# Reading mutations in a minibinder against a YHS domain protein

The target is a YHS domain protein from unclassified Verrucomicrobiota.

Target sequence: MLAHAGTKEYNLPANKVAIQGYDPVTYFTLNKAVPGNPSFKAQNEGVTYYFSSAETLATFQASPSQYVPTYGGWCATAMAKGEKVEIDPKNFKVTNGRLFLFFNAWYGDAKKTWLKDEAGQETKADANWKKISGE

Starting binder: GGGMSKEELLRELEEVIKRAREAIKRDPREALRILEEFMSRVSPAIQEKLSFRMLYDVNRAYRLLEDGEIEAAEEVLDEMAERIRRALQ

A model of the two together, with the target as the first chain:
């Protein structure tokens, strides 16, 4: 299997499974981070996603672009500063149809930093990601 | 501004990593305490001066040690030390 050319900048392990195997749909439909099952999977543009049910798999396949995370799956707050940093799949925010993921540390929660100026952070993260990814 | 410079913070973090790395040889719990001490001092001002990568990696090394993943924790600490060394050149 050849890696998708557009995913070289994405937050992916060698097996190309996004979001550490968490279901991308349940963030939107349930406002919850739910682990996926390798038995329910789909690929989209070189990225593999696991799903918690046949239902969420079908939902994703009908409209994949609606459920993929922002910034290739990197921490949104770090991306606002131009850095690629891994995330905690349980630390997320869905805003205006977009999935943002964040790291979490016991001395500080990147999501809290994001929420203090969400519009400003999103603008910076979008600009930085465009530069990094070449999109 | 006021407070510790970025270079001073990087040198402090480098020393914390060295101490933690040596402590692992004796007892990983000592390394945990060393990392906890540093992490307890991470204020918003310090967060503004250190990269998110460094902040994430300190926490990751701590969690790996906490979970008994000693070799993985050592790899993270070694990578951090190398990154700091390059930044201080």
């Amino acid at each position: 299997m050849l890696a998708h050319a557009g995913t070289k900048e994405y937050n992916l392990p060698a097996n190309k499974v996004a979001i550490q195997g968490y279901d991308p749909v349940t963030y939107f439909t349930l406002n919850k981070a739910v682990p996926g099952n390798p038995s329910f999977k789909a690929q989209n543009e070189g990225v593999t996603y696991y799903f918690s049910s046949a239902e969420t798999l079908a939902t994703f396949q009908a409209s994949p672009s609606q459920y993929v995370p922002t910034y290739g799956g990197w921490c949104a707050t770090a991306m606002a500063k131009g850095e690629k940093v891994e995330i905690d799949p349980k630390n997320f925010k869905v805003t205006n149809g977009r999935l943002f993921l964040f790291f979490n540390a016991w001395y500080g929660d990147a999501k809290k930093t994001w929420l203090k100026d969400e519009a400003g952070q999103e603008t910076k993260a979008d600009a930085n990601w465009k530069k990094i990814s070449g999109e | 501004g006021g407070g510790m410079s970025k270079e001073e913070l990087l040198r402090e973090l480098e020393e914390v990593i060295k101490r933690a790395r040596e402590a692992i040889k004796r007892d990983p719990r000592e390394a945990l305490r060393i990392l906890e001490e540093f992490m307890s001092r991470v204020s918003p001002a310090i967060q503004e001066k250190l990269s998110f990568r460094m902040l994430y990696d300190v926490n990751r090394a701590y969690r790996l040690l906490e979970d008994g993943e000693i070799e993985a924790a050592e790899e993270v600490l070694d990578e951090m030390a190398e990154r700091i060394r390059r930044a201080l050149q």

Every structure and every effect on binding described here is a computer prediction, not a measurement.

## Round 1

Mutating the binder's arginine 53 to tryptophan, in helix 3, has a negative predicted effect. Arg53 forms a salt bridge with the target's Glu86 and hydrogen bonds to its Lys84 backbone. Tryptophan cannot pair with that charge, which may be why the variant finds no reliable pose. The starting design remains the running best.

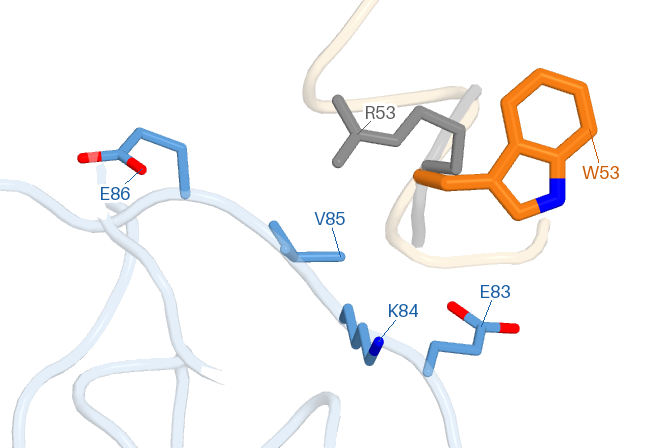
Arginine 53 to tryptophan near target Glu83, Lys84, Val85 and Glu86, with the old side chain gray, the new one orange and the target's residues blue. Each close-up shows one of several predicted models, with close polar atoms joined by dashes; the text counts only contacts that most of the models share.

## Round 2

With glutamate 36 to alanine in helix 2 and leucine 55 to isoleucine in helix 3, the design ranks lower. Glu36 only grazes the target's Trp106, whereas Leu55 lies against its Tyr107 and shares a backbone hydrogen bond with it. Isoleucine's branch near the backbone may fit poorly, but the pose is uncertain and either mutation could be responsible.

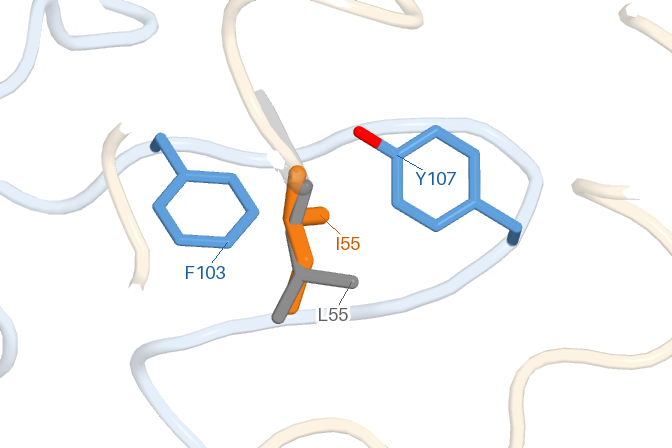
Leucine 55 to isoleucine beside target Phe103 and Tyr107.

## Round 3

Changing phenylalanine 52 to lysine and tyrosine 56 to methionine, both in helix 3, has a strongly negative predicted effect. Phe52 nestles among the target's Thr77, Ala78, Lys81 and Phe103, while Tyr56 covers its Val85, Glu86 and Phe103. No convincing pose survives, plausibly because both rings are gone and a charge enters a largely nonpolar site.

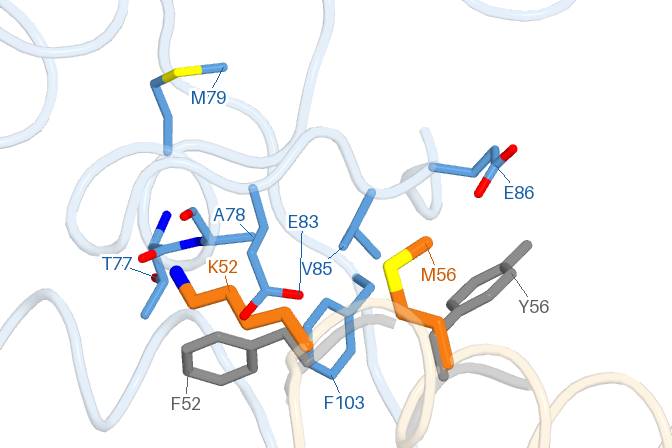
Phenylalanine 52 to lysine and tyrosine 56 to methionine, overlaid on the earlier pose, near target Thr77, Ala78, Val85 and Phe103.

## Round 4

Leucine 55 to phenylalanine ranks lower than the running best. The model cannot place this variant with confidence. A ring might seem a natural partner for the target's Tyr107, but leucine's snug contact apparently depends on shape as well as hydrophobicity.

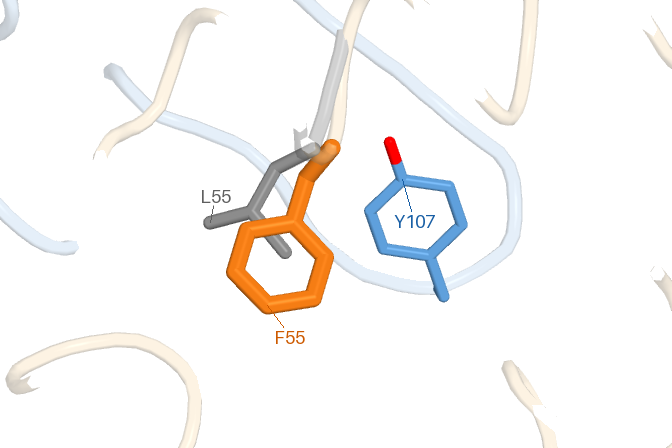
Leucine 55 to phenylalanine beside target Tyr107.

## Round 5

For leucine 55 to proline, the predicted effect is negative. Proline lacks both leucine's reach toward the target's Tyr107 and the backbone NH that helices rely on. Either could explain why the docking becomes uncertain.

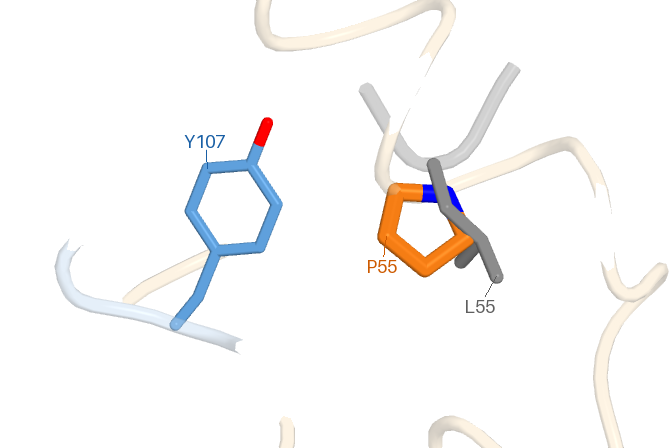
Leucine 55 to proline beside target Tyr107.

## Round 6

Phenylalanine 52 to tryptophan ranks higher and becomes the running best. The larger ring keeps the target's Thr77, Ala78 and Phe103, lets go of Lys81, and reaches Asp109, Ala110 and Thr113. It probably fills this pocket more completely.

Nearby, the binder's Gln47, Glu48 and Ser51 gain hydrogen bonds to the target's Thr113, Lys81 and Glu83, respectively. The binder's Arg53 loses its salt bridge and its backbone bond to target Glu83, yet the design still comes out ahead.

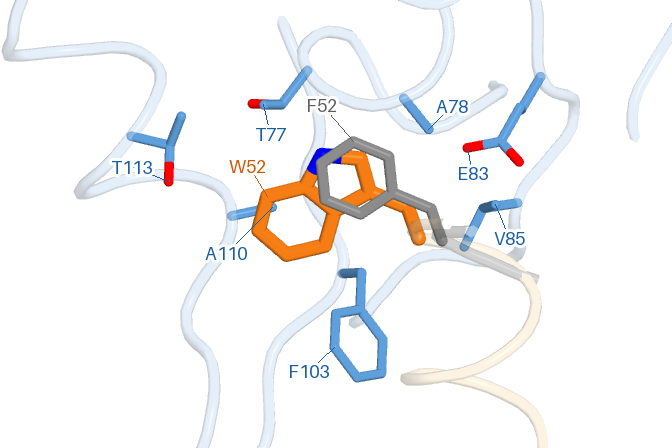
Phenylalanine 52 to tryptophan among target Thr77, Ala78, Phe103, Ala110 and Thr113.

## Round 7

The design ranks far lower with asparagine 59 to threonine, in helix 3. Asn59 rests against the target's Ala105 and Tyr107, with a backbone hydrogen bond to the latter. Threonine bonds to target Trp106 instead, and the pose shifts, pulling the binder's Met39 and Val42 off Tyr107 and breaking Gln47's bond to target Thr113. A short, branched side chain seems unable to hold this loop in register.

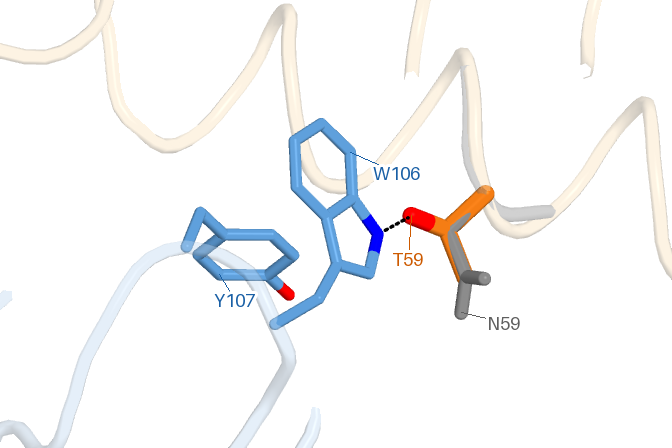
Asparagine 59 to threonine near target Trp106 and Tyr107, with the old binder overlaid on the new pose.

## Round 8

Together, valine 42 to alanine in helix 2 and arginine 53 to tyrosine have a roughly neutral predicted effect, so neither is kept. Ala42 gives up valine's contact with the target's Tyr107, though the binder's Ser43 now engages that residue. Tyr53 leans on target Val85, which arginine only brushed. With the salt bridge already gone, arginine may matter less than in round 1, or gains and losses may cancel.

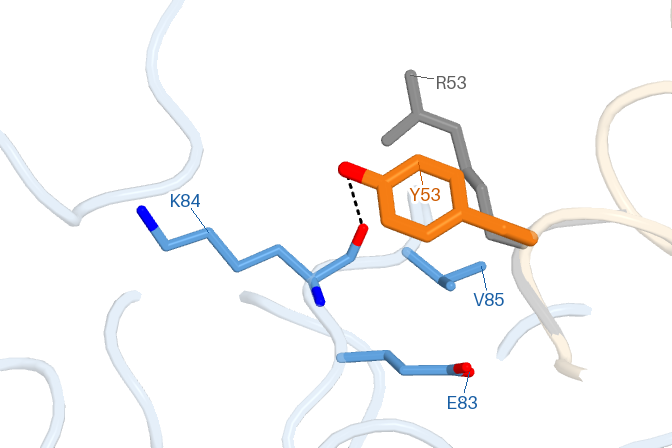
Arginine 53 to tyrosine near target Glu83, Lys84 and Val85.

## Round 9

The predicted effect of proline 44 to lysine in helix 2, with tyrosine 62 to histidine in helix 3, is positive, and both join the running best. His62 meets the target's Trp106, where tyrosine had no lasting contact. Position 44 stays clear of the target, but removing proline may regularize the helix.

The binder's Glu36 now reaches target Trp106 and Ser43 engages Tyr107, while contacts from Val42, Glu48 and Ser51 fade. Neither mutation can be credited alone.

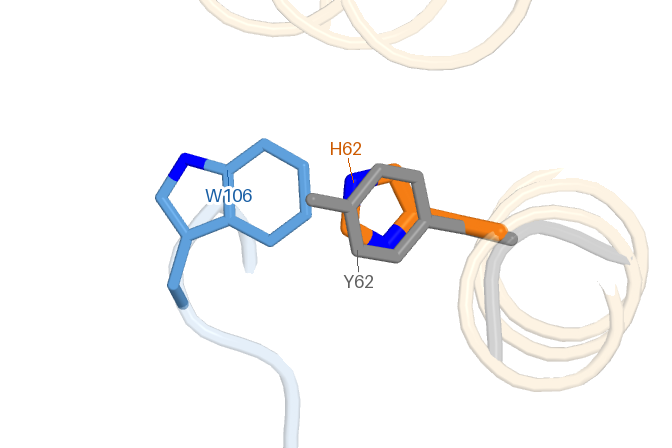
Tyrosine 62 to histidine beside target Trp106.

## Round 10

Glutamate 37 to aspartate in helix 2, with asparagine 59 to aspartate, ranks about level, leaving the running best unchanged. Position 37 has no stable contact in either form. Asp59, nearly asparagine's shape, retains the target's Phe103 and Ala105 and the backbone bond to Tyr107, though it no longer presses against that tyrosine.

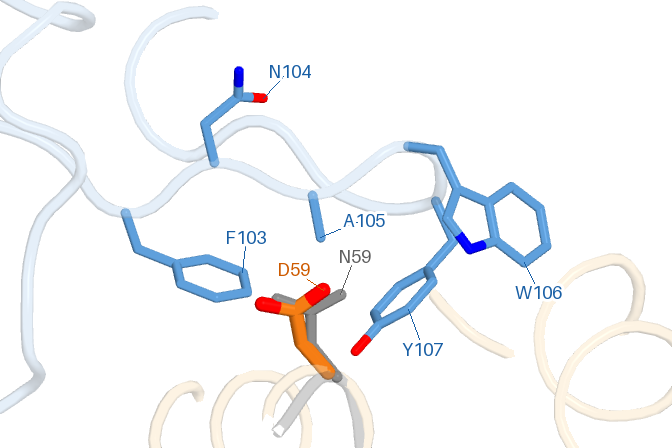
Asparagine 59 to aspartate beside the target loop from Phe103 to Tyr107.

## Round 11

Asparagine 59 to arginine has a negative predicted effect. Arginine keeps the target's Phe103 and Ala105 and the backbone bond to Tyr107, and trades packing against Tyr107 for a hydrogen bond to the Asn104 backbone. Its length or positive charge may suit the site poorly; an extra hydrogen bond does not guarantee a gain.

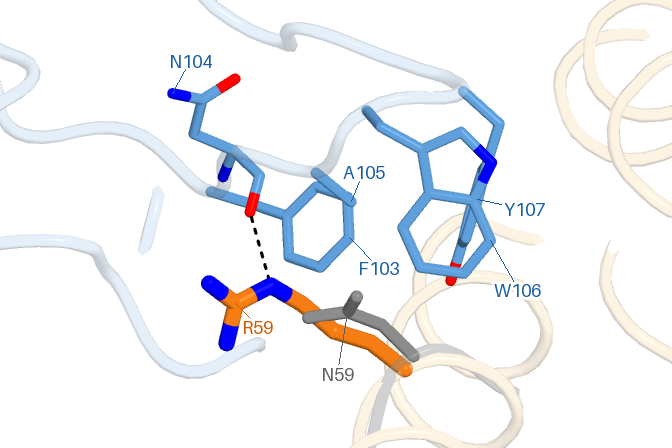
Asparagine 59 to arginine beside the target loop from Phe103 to Tyr107.

## Round 12

Combining glutamine 47 to glutamate with leucine 50 to glycine, both in helix 2, ranks lower. Gln47's hydrogen bonds to the target's Lys81 and Thr113 give way to glancing contacts, and the binder's Trp52 slips off Lys81. Position 50 hardly meets the target either way, but a flexible glycine could loosen the helix that presents residue 47.

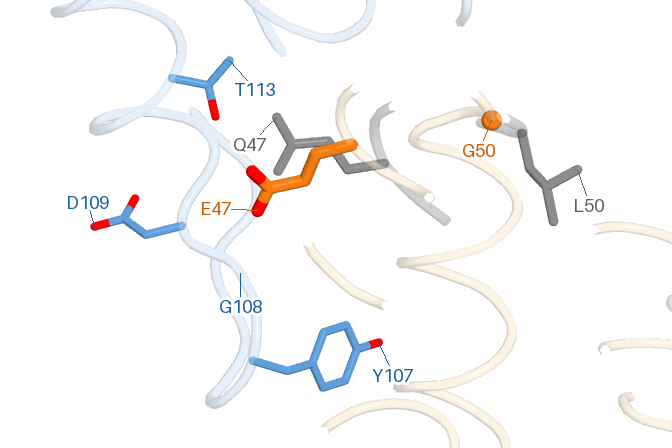
Glutamine 47 to glutamate and leucine 50 to glycine, with target Tyr107, Gly108, Asp109 and Thr113.

## Round 13

When glutamate 36 to serine accompanies leucine 50 to phenylalanine, the predicted effect is negative. Ser36 still touches the target's Trp106. Phe50 gains a backbone hydrogen bond to target Lys81 as the binder's Gln47 loses its own, and Ser51 bonds again to target Glu83. These exchanges do not clearly explain the decline.

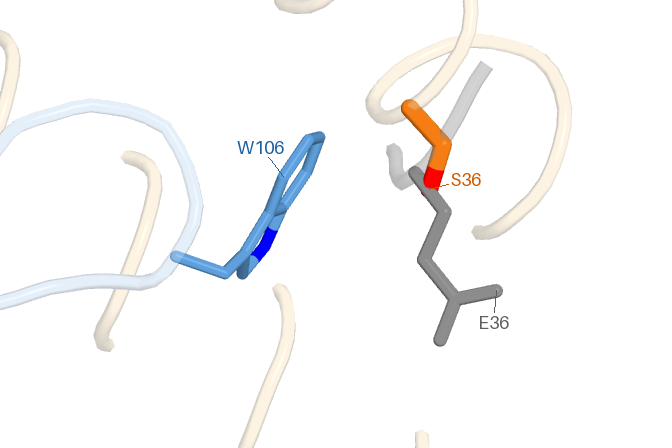
Glutamate 36 to serine beside target Trp106.

## Round 14

Glutamine 47 to glutamate, paired with asparagine 59 to aspartate, ranks higher and gives a new running best. Both residues preserve their predecessors' contacts: Glu47 with the target's Lys81 and Thr113, and Asp59 with its Phe103, Ala105 and Tyr107. The binder's Lys44 also approaches target Lys116, a potentially repulsive pairing.

The added negative charge might complement nearby target lysines, but the contacts leave the gain unexplained. Each mutation appeared earlier with a different partner and brought no improvement, so context matters.

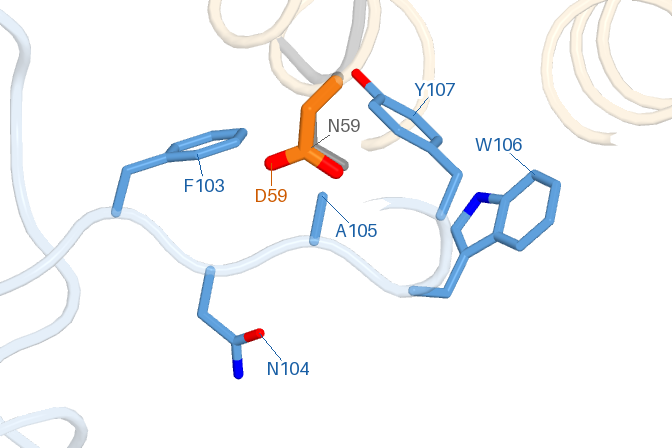
Asparagine 59 to aspartate alongside target Phe103, Asn104, Ala105, Trp106 and Tyr107.

## Round 15

Alanine 45 to glutamine, in helix 2, has essentially no predicted effect and is not carried forward. Neither side chain engages the target. The binder's Lys44 moves away from target Lys116 without evident benefit, suggesting that this repulsion is minor.

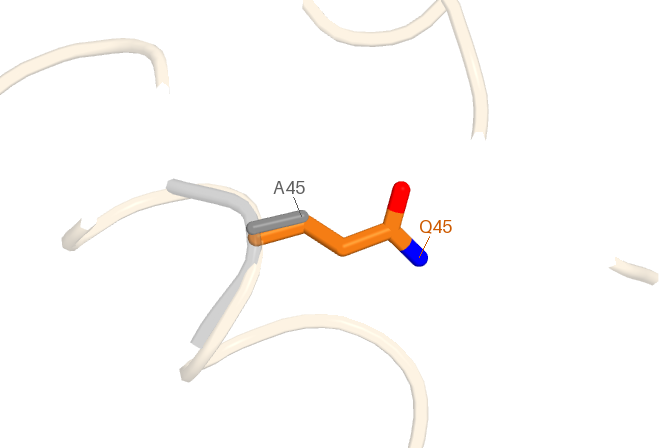
Alanine 45 to glutamine, with no target residue close enough to draw.

## Round 16

With leucine 50 to glutamate and tyrosine 56 to asparagine, the design ranks far lower. No trustworthy pose emerges. Asparagine is probably too small and polar to replace tyrosine over the target's Val85 and Phe103, although losing Leu50, which only skims target Lys81, could also unsettle the binder itself.

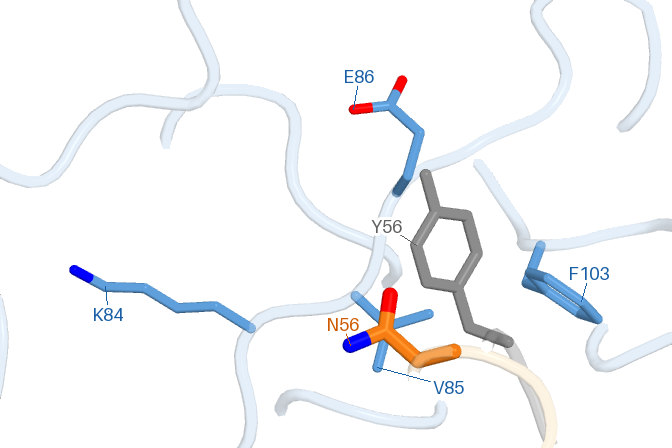
Tyrosine 56 to asparagine near target Lys84, Val85, Glu86 and Phe103.

## Round 17

Serine 40 to asparagine in helix 2, together with tyrosine 56 to aspartate, has a negative predicted effect. Asn40 makes fuller contact with the target's Trp106. Asp56 still reaches target Val85 and Phe103 but loses Glu86, which may repel it. The binder's Trp52 and Asp59 also lose packing against target Lys81 and Tyr107, respectively. Removing the ring is the likelier cause, though it is not isolated.

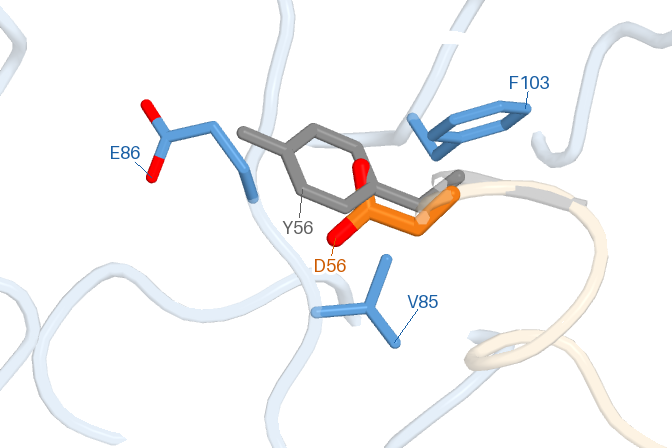
Tyrosine 56 to aspartate near target Val85, Glu86 and Phe103.

## What this target wants

The best design is that of round 14, which ranks far higher than the start and has a confidently predicted interface. It carries proline 44 to lysine, glutamine 47 to glutamate, phenylalanine 52 to tryptophan, asparagine 59 to aspartate and tyrosine 62 to histidine.

Final binder: GGGMSKEELLRELEEVIKRAREAIKRDPREALRILEEFMSRVSKAIEEKLSWRMLYDVDRAHRLLEDGEIEAAEEVLDEMAERIRRALQ

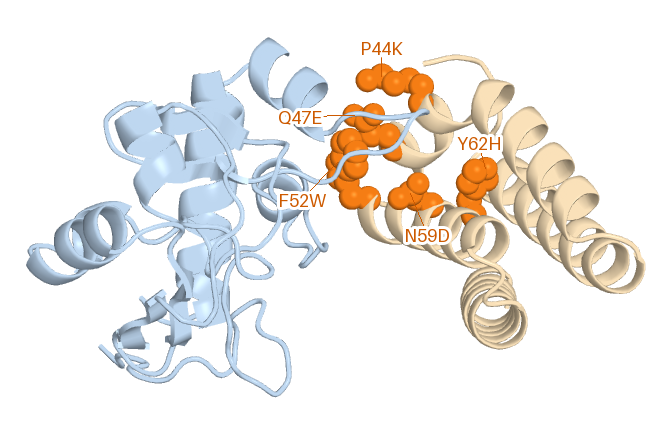
The final complex, with the target pale blue, the binder pale orange and side chains that differ from the start as orange spheres.

The predictions favor a binder whose helix 3 carries the interface. Position 52 takes a large aromatic, with tryptophan best among those tried, in the pocket lined by the target's Thr77, Ala78, Phe103, Ala110 and Thr113. Position 55 prefers leucine against target Phe103 and Tyr107. Tyrosine at 56 covers target Val85 and Phe103, and compact aspartate or asparagine at 59 fits the loop around target Ala105 and Tyr107.

Helix 2 adds support, with Glu36, Met39 and Ser43 around the target's Trp106 and Tyr107, and a hydrogen-bonding side chain at 47 facing its Thr113. Lys44 and His62 are favored as a pair, as are Glu47 and Asp59.

The predictions argue against tryptophan at 53 in the starting design, isoleucine, phenylalanine or proline at 55, and threonine or arginine at 59. They also discourage lysine at 52 and replacing Leu50 or Tyr56, though those changes were only tested alongside another mutation.